# Shaping an antibody against a Listeriaceae thioredoxin

The target was a thioredoxin from Listeriaceae, a member of a family of small proteins known for thiol–disulfide exchange. The binder was an antibody Fv. Every structure and binding outcome described here came from computer modelling, not experiment.

Target: MTSIEIKSLEEFQNHMASEELVYVDFWKDNCPNCKMLDLSFQEFNNSAQAEKVKVLKVKLEEMGENFFFEQDIRQTPTLVLYKGGEELTRLNGFIPPNKIEEILEQNA

Starting Fv: VH: QVQLVESGGGVVQPGRSLRLSCAASGFTFSDQEMHWIRQSPGKGLEWVAIINDEGDFQYYADSVKGRFTISRDNSKNTLYLQMNSLRAEDTAVYYCAKPETDDPLENDGALVWGQGTTVTVSS VL: DIQMTQSPSTLSTSVGDRVTITCRASQSEDVYYAWYQQKPGKAPKLLIYKTSTLASGVPSRFSGSGSGTEFTLTISSLQPDDFATYYCQQSDFPITFGQGTKLEIK

The predicted pose of the binder on its target:
Amino acid sequence: MTSIEIKSLEEFQNHMASEELVYVDFWKDNCPNCKMLDLSFQEFNNSAQAEKVKVLKVKLEEMGENFFFEQDIRQTPTLVLYKGGEELTRLNGFIPPNKIEEILEQNA
Amino acid sequence: QVQLVESGGGVVQPGRSLRLSCAASGFTFSDQEMHWIRQSPGKGLEWVAIINDEGDFQYYADSVKGRFTISRDNSKNTLYLQMNSLRAEDTAVYYCAKPETDDPLENDGALVWGQGTTVTVSS
Amino acid sequence: DIQMTQSPSTLSTSVGDRVTITCRASQSEDVYYAWYQQKPGKAPKLLIYKTSTLASGVPSRFSGSGSGTEFTLTISSLQPDDFATYYCQQSDFPITFGQGTKLEIK
Repeated sequence: MTSIEIKSLEEFQNHMASEELVYVDFWKDNCPNCKMLDLSFQEFNNSAQAEKVKVLKVKLEEMGENFFFEQDIRQTPTLVLYKGGEELTRLNGFIPPNKIEEILEQNA
Repeated sequence: QVQLVESGGGVVQPGRSLRLSCAASGFTFSDQEMHWIRQSPGKGLEWVAIINDEGDFQYYADSVKGRFTISRDNSKNTLYLQMNSLRAEDTAVYYCAKPETDDPLENDGALVWGQGTTVTVSS
Repeated sequence: DIQMTQSPSTLSTSVGDRVTITCRASQSEDVYYAWYQQKPGKAPKLLIYKTSTLASGVPSRFSGSGSGTEFTLTISSLQPDDFATYYCQQSDFPITFGQGTKLEIK
């Protein structure tokens, strides 16, 4: 899968303008469940489905608390599935690789 | 004010099973991930398992994977650990634990611990 | 997995002494560290979180510091109540702890 670190609002908006399926990983420093989500994506990358989705990494310390508030992000990690800029679903906290696959299957 | 009270420990023979419980009060249990951690003379403090707030995701230490099951009942404010195929090396004091903070954005992995319950696996 | 090594394993010391306990991680991660105090027959009690932040109710003679792979707990002037075992924790998964430092009366 393609994984991209987002550094600015403009960069985020450019990816949201795409018609592709996009996971957005809202994360921060010093976040144990964020590290678990990274491990879950490493395992998910072994799946045939990994080629169907792009992952954007959006960091609290880079993008700011106001941006997270505007996206209704109340905890980390929050994983949101978008298509064409529209939120399809979201997951919070501790997310295993089989759930990443399951959500993608349900919305692909 | 936060209270975590473990129970269900005891002395059992290898290969047997035990079920531990952790009664929680003084916080909103259903909003919190929960852990089991054990302490033994040979291995010290060892993280065992985590379960998310909704109870539908679990992760285990390699040493217990396939033998132990963490679960929760949010209507009863209770955390569980089902321990099957017990071995001598599972002998420990078992603690339940929660994040120190109630704010999920501030959760840095620091823990508040229960009183512990002792499991002894011995012939 | 990140392995945590504490030193010393045991420290004999006197009331009033300055005590430093060191914890070393096997690899550097961008995570905070926690420190716990444990007395015999009791659960660990949180002393320090976020590497250097004092937990509520913990005396100011305790402090934490460090970065990278080396982290310290310092007691500036040891009191009788401080004789206990101390553990560090790293919070990346799987969570791991140091093997402990027992602080004993000289």

The site comprised a loop and helix spanning Lys28 to Met36, Phe69 and the Arg74–Thr76 loop, and a stretch from Leu91 to Lys99 containing Phe94. Target residues carry no prefix, while H: and L: mark the antibody's heavy and light chains, each numbered sequentially rather than by an antibody scheme. Each design was compared with the parent sequence, meaning the best so far.

## 1. L:Asp92→Pro

In CDR-L3, L:Asp92 lay against Lys35. Replacing it with proline was computed to be unfavorable, and the mutation was dropped. No reliable pose emerged, but proline removes a negative charge beside the lysine and constrains the backbone, either of which may have mattered.

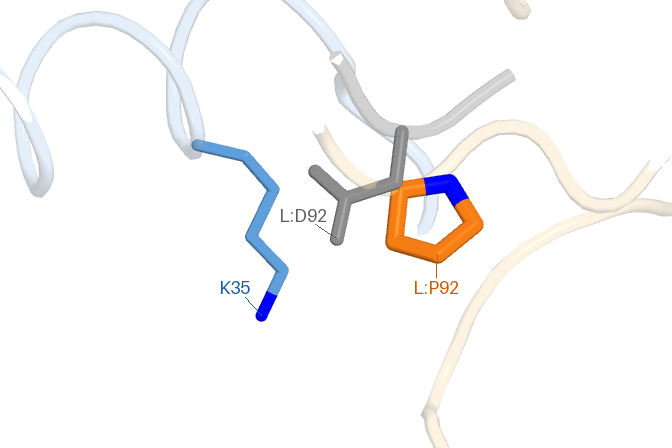
L:Asp92→Pro beside Lys35, with the old side chain gray, the new one orange and target residues blue. Throughout, dashed lines are the polar contacts of just the one model drawn; some don't hold up in repeat predictions, and the text doesn't count them.

## 2. H:Gly109→Asp

H:Gly109, in CDR-H3, only grazed Pro32. With aspartate there, predicted affinity fell and the parent sequence stayed. The complex could not be modelled confidently; possibly there was little room for a side chain.

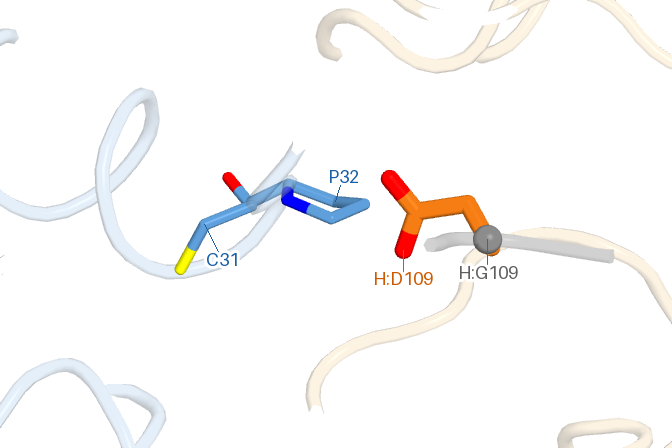
H:Gly109→Asp near Cys31 and Pro32, with the variant laid onto the earlier pose.

## 3. H:Gly109→Val

The same glycine at the edge of Pro32 next became valine. The modelled interaction got weaker, again without a dependable pose, and glycine was retained. Since charged and hydrophobic replacements both lost ground, glycine's small size or backbone freedom probably mattered.

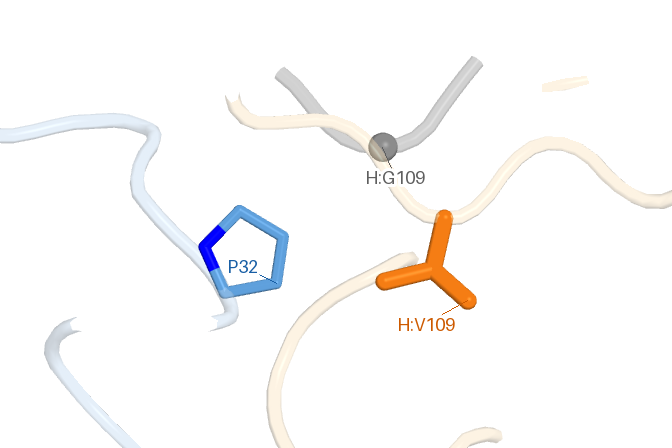
H:Gly109→Val beside Pro32.

## 4. L:Glu29→Ile

L:Glu29, in CDR-L1, had no persistent contact with the target. Isoleucine was expected to enhance affinity greatly, and this design became the parent sequence.

The isoleucine made no lasting contact either, but elsewhere L:Ser91 now packed against Pro32, and H:Phe57 against Leu91. The effect was presumably indirect. This position commonly holds an inward-facing hydrophobic residue, so isoleucine may have anchored the loop better.

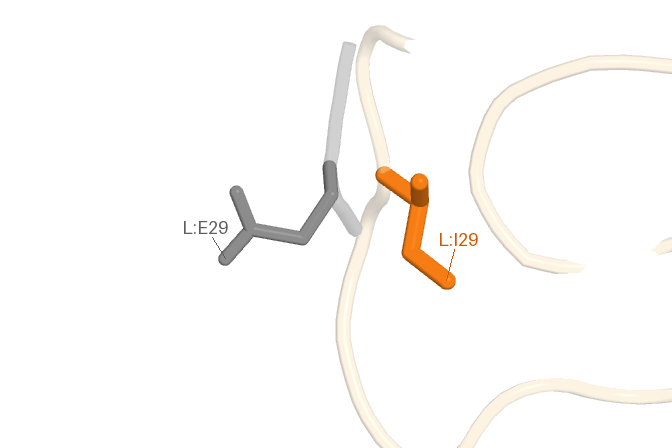
L:Glu29→Ile, with the old binder laid onto the new pose and no target residue close enough to draw.

## 5. L:Ile95→Phe

L:Ile95, in CDR-L3, likewise lacked a steady target contact. With phenylalanine, the modelled interface deteriorated sharply, so isoleucine stayed. No trustworthy pose was found, and the contacts offered no explanation.

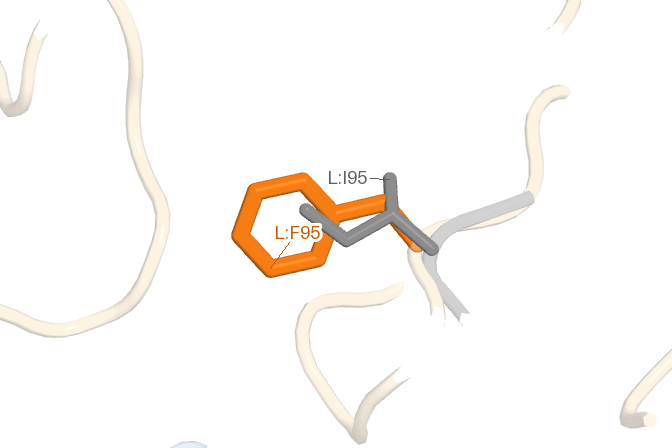
L:Ile95→Phe laid onto the earlier pose, with no target residue close enough to draw.

## 6. H:Pro104→Gly/L:Phe93→Ser

H:Pro104 in CDR-H3 rested on Gln75, while L:Phe93 in CDR-L3 packed against Met36 and Phe94. Predicted affinity rose with the pair of mutations, and both were carried forward.

H:Gly104 formed a backbone-to-backbone hydrogen bond with Thr76, whereas L:Ser93 had no steady contact. In addition, L:Asp92 gained a salt bridge to Lys35 and H:Asn52 packed on Phe94. Glycine is flexible and has the amide hydrogen that proline lacks, which may have allowed the backbone pairing, but neither mutation was tested alone.

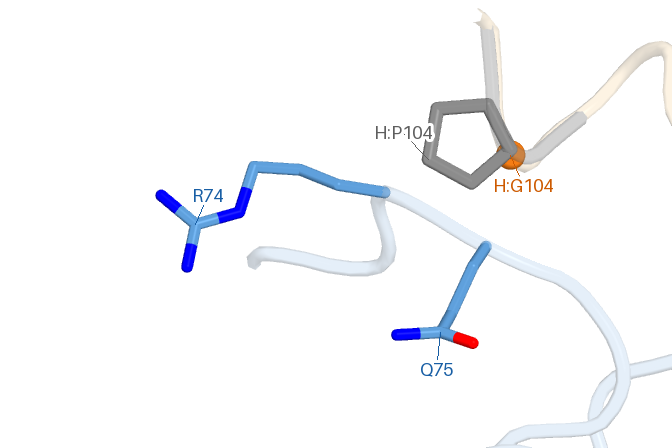
H:Pro104→Gly beside Arg74 and Gln75.

## 7. H:Ile50→Trp

H:Ile50, in CDR-H2, packed against Phe94. Tryptophan was computed to be strongly unfavorable and was not kept. It still touched Phe94, but the bond between H:Gly104 and Thr76 disappeared, suggesting that the bulky ring disturbed the fit elsewhere.

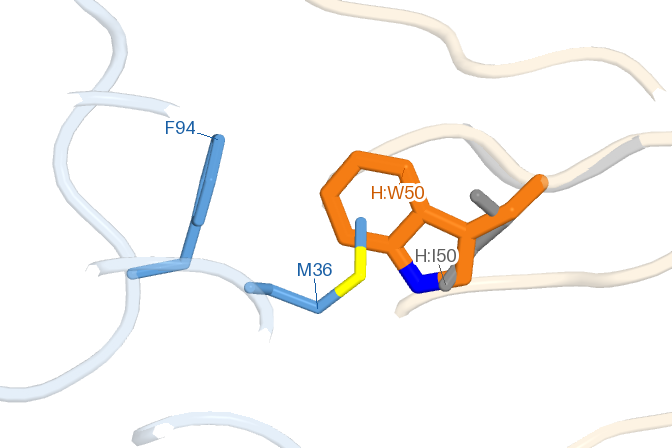
H:Ile50→Trp near Met36 and Phe94, with the old binder laid onto the new pose.

## 8. L:Tyr32→Phe

L:Tyr32, in CDR-L1, lay against Asn30 and hydrogen-bonded to it through the antibody backbone. Removing the hydroxyl was expected to reduce affinity, so tyrosine remained. Phenylalanine preserved the packing but not the hydrogen bond. Because that bond did not use the hydroxyl, a small shift of the loop may have been responsible.

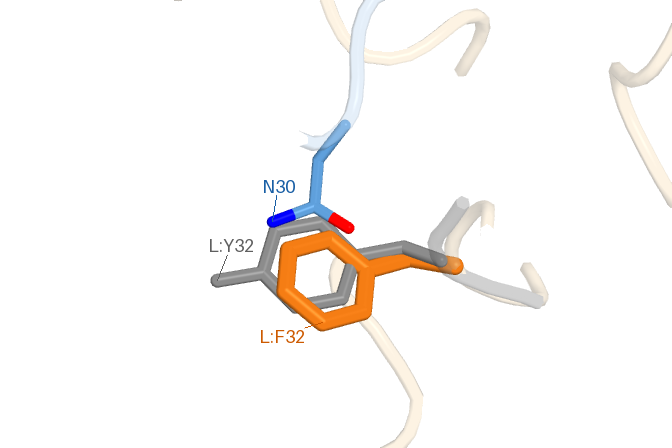
L:Tyr32→Phe beside Asn30.

## 9. L:Asp30→Tyr

In the parent sequence, L:Asp30 of CDR-L1 formed a salt bridge with Lys35. Tyrosine made the modelled interaction much weaker and was discarded. It merely brushed Asn30 and Lys35, and the backbone bond from L:Tyr32 to Asn30 was lost too. A neutral ring was apparently a poor substitute for a carboxylate beside this lysine.

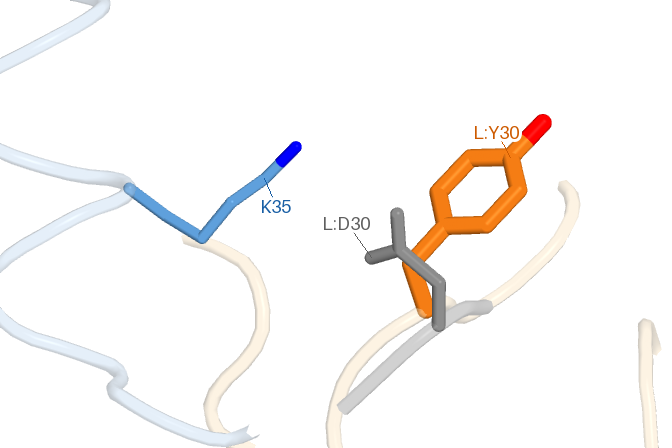
L:Asp30→Tyr beside Lys35.

## 10. H:Phe57→Ser

H:Phe57, in CDR-H2, packed against Leu91, Phe94, Pro96 and Lys99. With serine, the modelled interface improved, giving a new parent sequence.

Serine hydrogen-bonded to the backbone of Phe94. New hydrogen bonds also linked H:Asn52 to the Asn92 backbone, H:Asp53 to Asn92, and the H:Asp56 backbone to Lys99. The smaller residue probably let the loop settle against these polar groups. That seemed to outweigh losing the ring's contacts, the packing of H:Asn52 on Phe94 and H:Tyr59 on Met36, and the L:Tyr32 bond to Asn30.

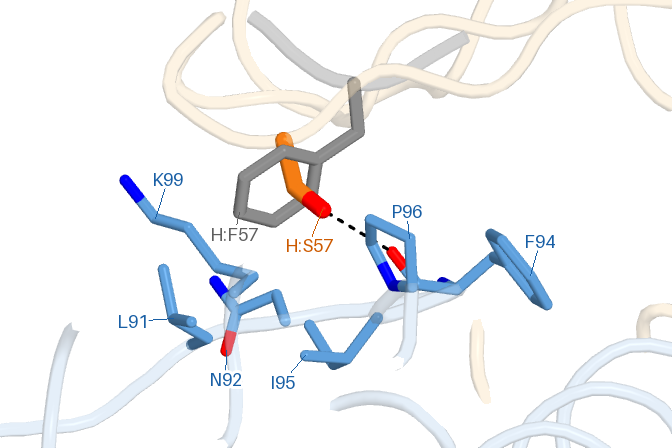
H:Phe57→Ser among Leu91, Asn92, Phe94, Ile95, Pro96 and Lys99.

## 11. H:Asp108→Gly

H:Asp108, in CDR-H3, made only glancing contact with Asn30 and Pro32. On changing it to glycine, predicted affinity fell steeply, and the parent sequence stood. There was no credible pose to inspect. Such light contacts hardly explained the loss, though aspartate may have supported the loop's shape.

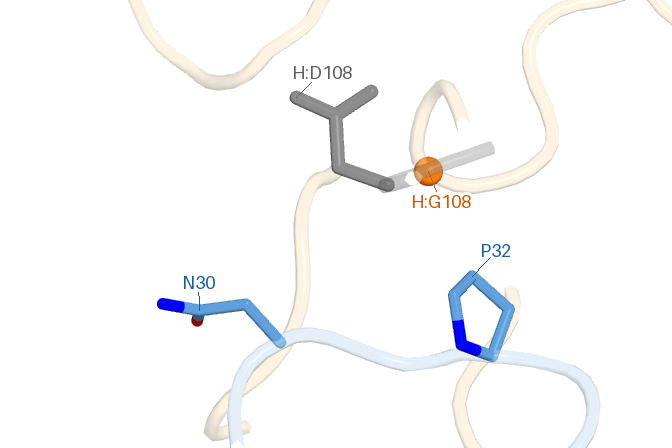
H:Asp108→Gly near Asn30 and Pro32.

## 12. H:Asp56→Asn/H:Leu105→Phe

H:Asp56 bonded through its backbone to Lys99. H:Leu105, in CDR-H3, did the same with Lys28 and packed against Phe69, Arg74 and Gln75. Together the mutations left predicted affinity about unchanged, and neither was adopted.

Both backbone bonds survived. Phenylalanine additionally reached Leu60, Phe68, Ile73 and Thr76, and H:Ser57 packed on Leu91. Broader contact thus brought no net predicted gain, although the two mutations could have offset each other.

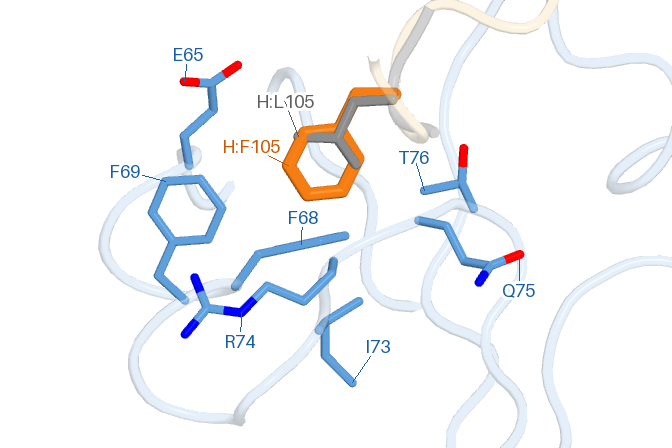
H:Leu105→Phe among Glu65, Phe68, Phe69, Ile73, Arg74, Gln75 and Thr76.

## 13. H:Leu105→Trp

Next, H:Leu105 alone was changed, placing tryptophan where leucine met Lys28, Phe69, Arg74 and Gln75. This was computed to be highly unfavorable, and leucine stayed.

Tryptophan packed against Leu60, Phe68 and Ile73 through Thr76, but lost Phe69 and the Lys28 bond. In CDR-H2, H:Asn52 and H:Asp53 lost their bonds to Asn92, and H:Asp53 its bond to Gln75. A new H:Asp56–Lys99 salt bridge and packing of H:Ser57 on Pro96 and H:Tyr59 on Met36 did not compensate. The ring was probably too large to fit without displacing the heavy chain.

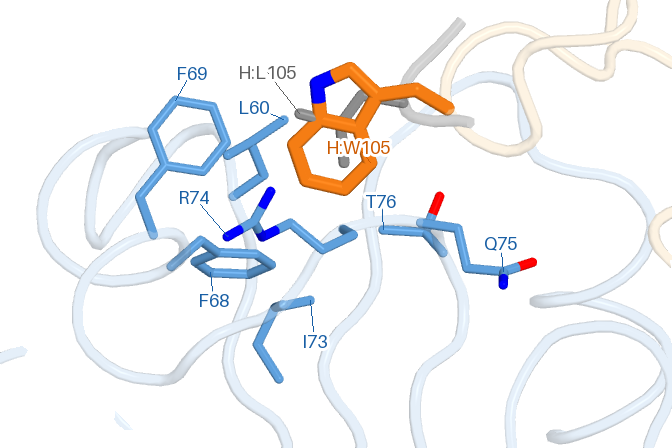
H:Leu105→Trp among Leu60, Phe68, Phe69, Ile73, Arg74, Gln75 and Thr76.

## 14. H:Gly104→Ser/L:Asp92→Glu

H:Gly104 paired with the Thr76 backbone, and L:Asp92 both packed and formed a salt bridge with Lys35. The double mutation was expected to reduce affinity substantially and was set aside.

Serine rested on Gln75 without the backbone bond, while the longer glutamate scarcely reached Lys35 despite keeping the charge. H:Tyr59 gained packing on Met36, and L:Asp30 on Lys35. Both lost bonds may have depended on precise geometry, but their contributions could not be separated.

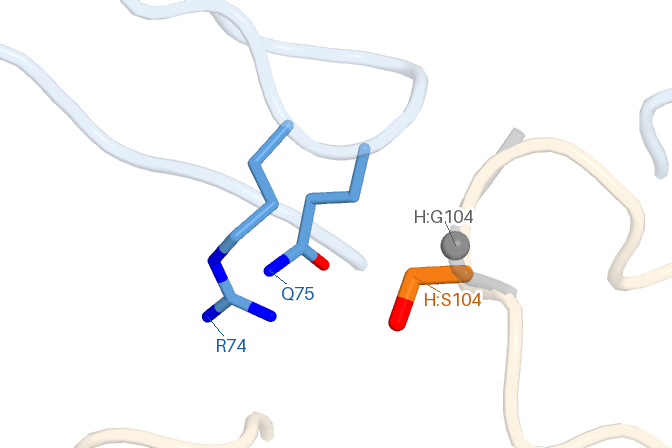
H:Gly104→Ser beside Arg74 and Gln75.

## 15. H:Leu105→Ser

Here serine replaced the leucine that bonded to Lys28 and packed on Phe69, Arg74 and Gln75. The modelled interaction became far weaker, so the parent sequence was retained.

Serine held no steady contact and the pose shifted, with the same gains and losses in CDR-H2 as for tryptophan. Leucine therefore appeared to be an anchor whose size helped position the neighbouring loop.

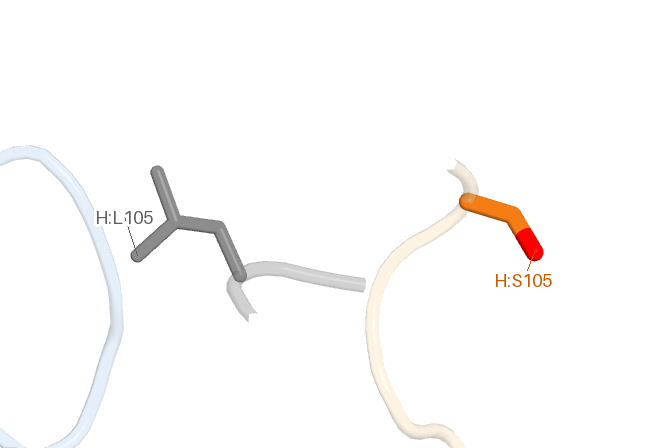
H:Leu105→Ser, with the old binder laid onto the new pose and no target residue close enough to draw.

## What the target wants from a binder

Design 10 was the best overall, carrying L:Glu29→Ile/H:Pro104→Gly/L:Phe93→Ser/H:Phe57→Ser. Its interface was modelled confidently, and its predicted affinity was far above that of the start.

Final Fv: VH: QVQLVESGGGVVQPGRSLRLSCAASGFTFSDQEMHWIRQSPGKGLEWVAIINDEGDSQYYADSVKGRFTISRDNSKNTLYLQMNSLRAEDTAVYYCAKPETDDGLENDGALVWGQGTTVTVSS VL: DIQMTQSPSTLSTSVGDRVTITCRASQSIDVYYAWYQQKPGKAPKLLIYKTSTLASGVPSRFSGSGSGTEFTLTISSLQPDDFATYYCQQSDSPITFGQGTKLEIK

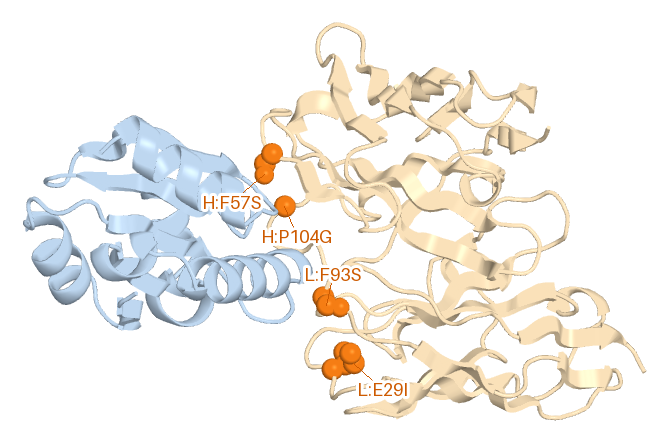
The final complex, with the target pale blue, the binder pale orange and side chains that differ from the start as orange spheres.

The predictions favored aspartates at L:30 and L:92 facing Lys35, with tyrosine at L:32 against Asn30. In CDR-H3, they favored a medium-sized hydrophobic residue at H:105 against Phe69, Arg74 and Gln75: leucine, or perhaps phenylalanine. Glycine at H:104 paired with the Thr76 backbone, although it was never tested in isolation.

In CDR-H2, the models preferred a small polar serine at H:57, accompanied by hydrogen bonds from H:Asn52 and H:Asp53 to Asn92. H:Ile50 and H:Tyr59 packed on Phe94, and H:Glu33, never varied, bonded to Asn33. Residues with little direct contact mattered too, with isoleucine favored at L:29 and L:95, aspartate at H:108 and glycine at H:109.

The predictions argued against tryptophan at H:50 or H:105, serine at H:105, side chains at H:109 and removing the charges beside Lys35. Overall, they favored close polar pairing around a well-sized hydrophobic anchor over added bulk.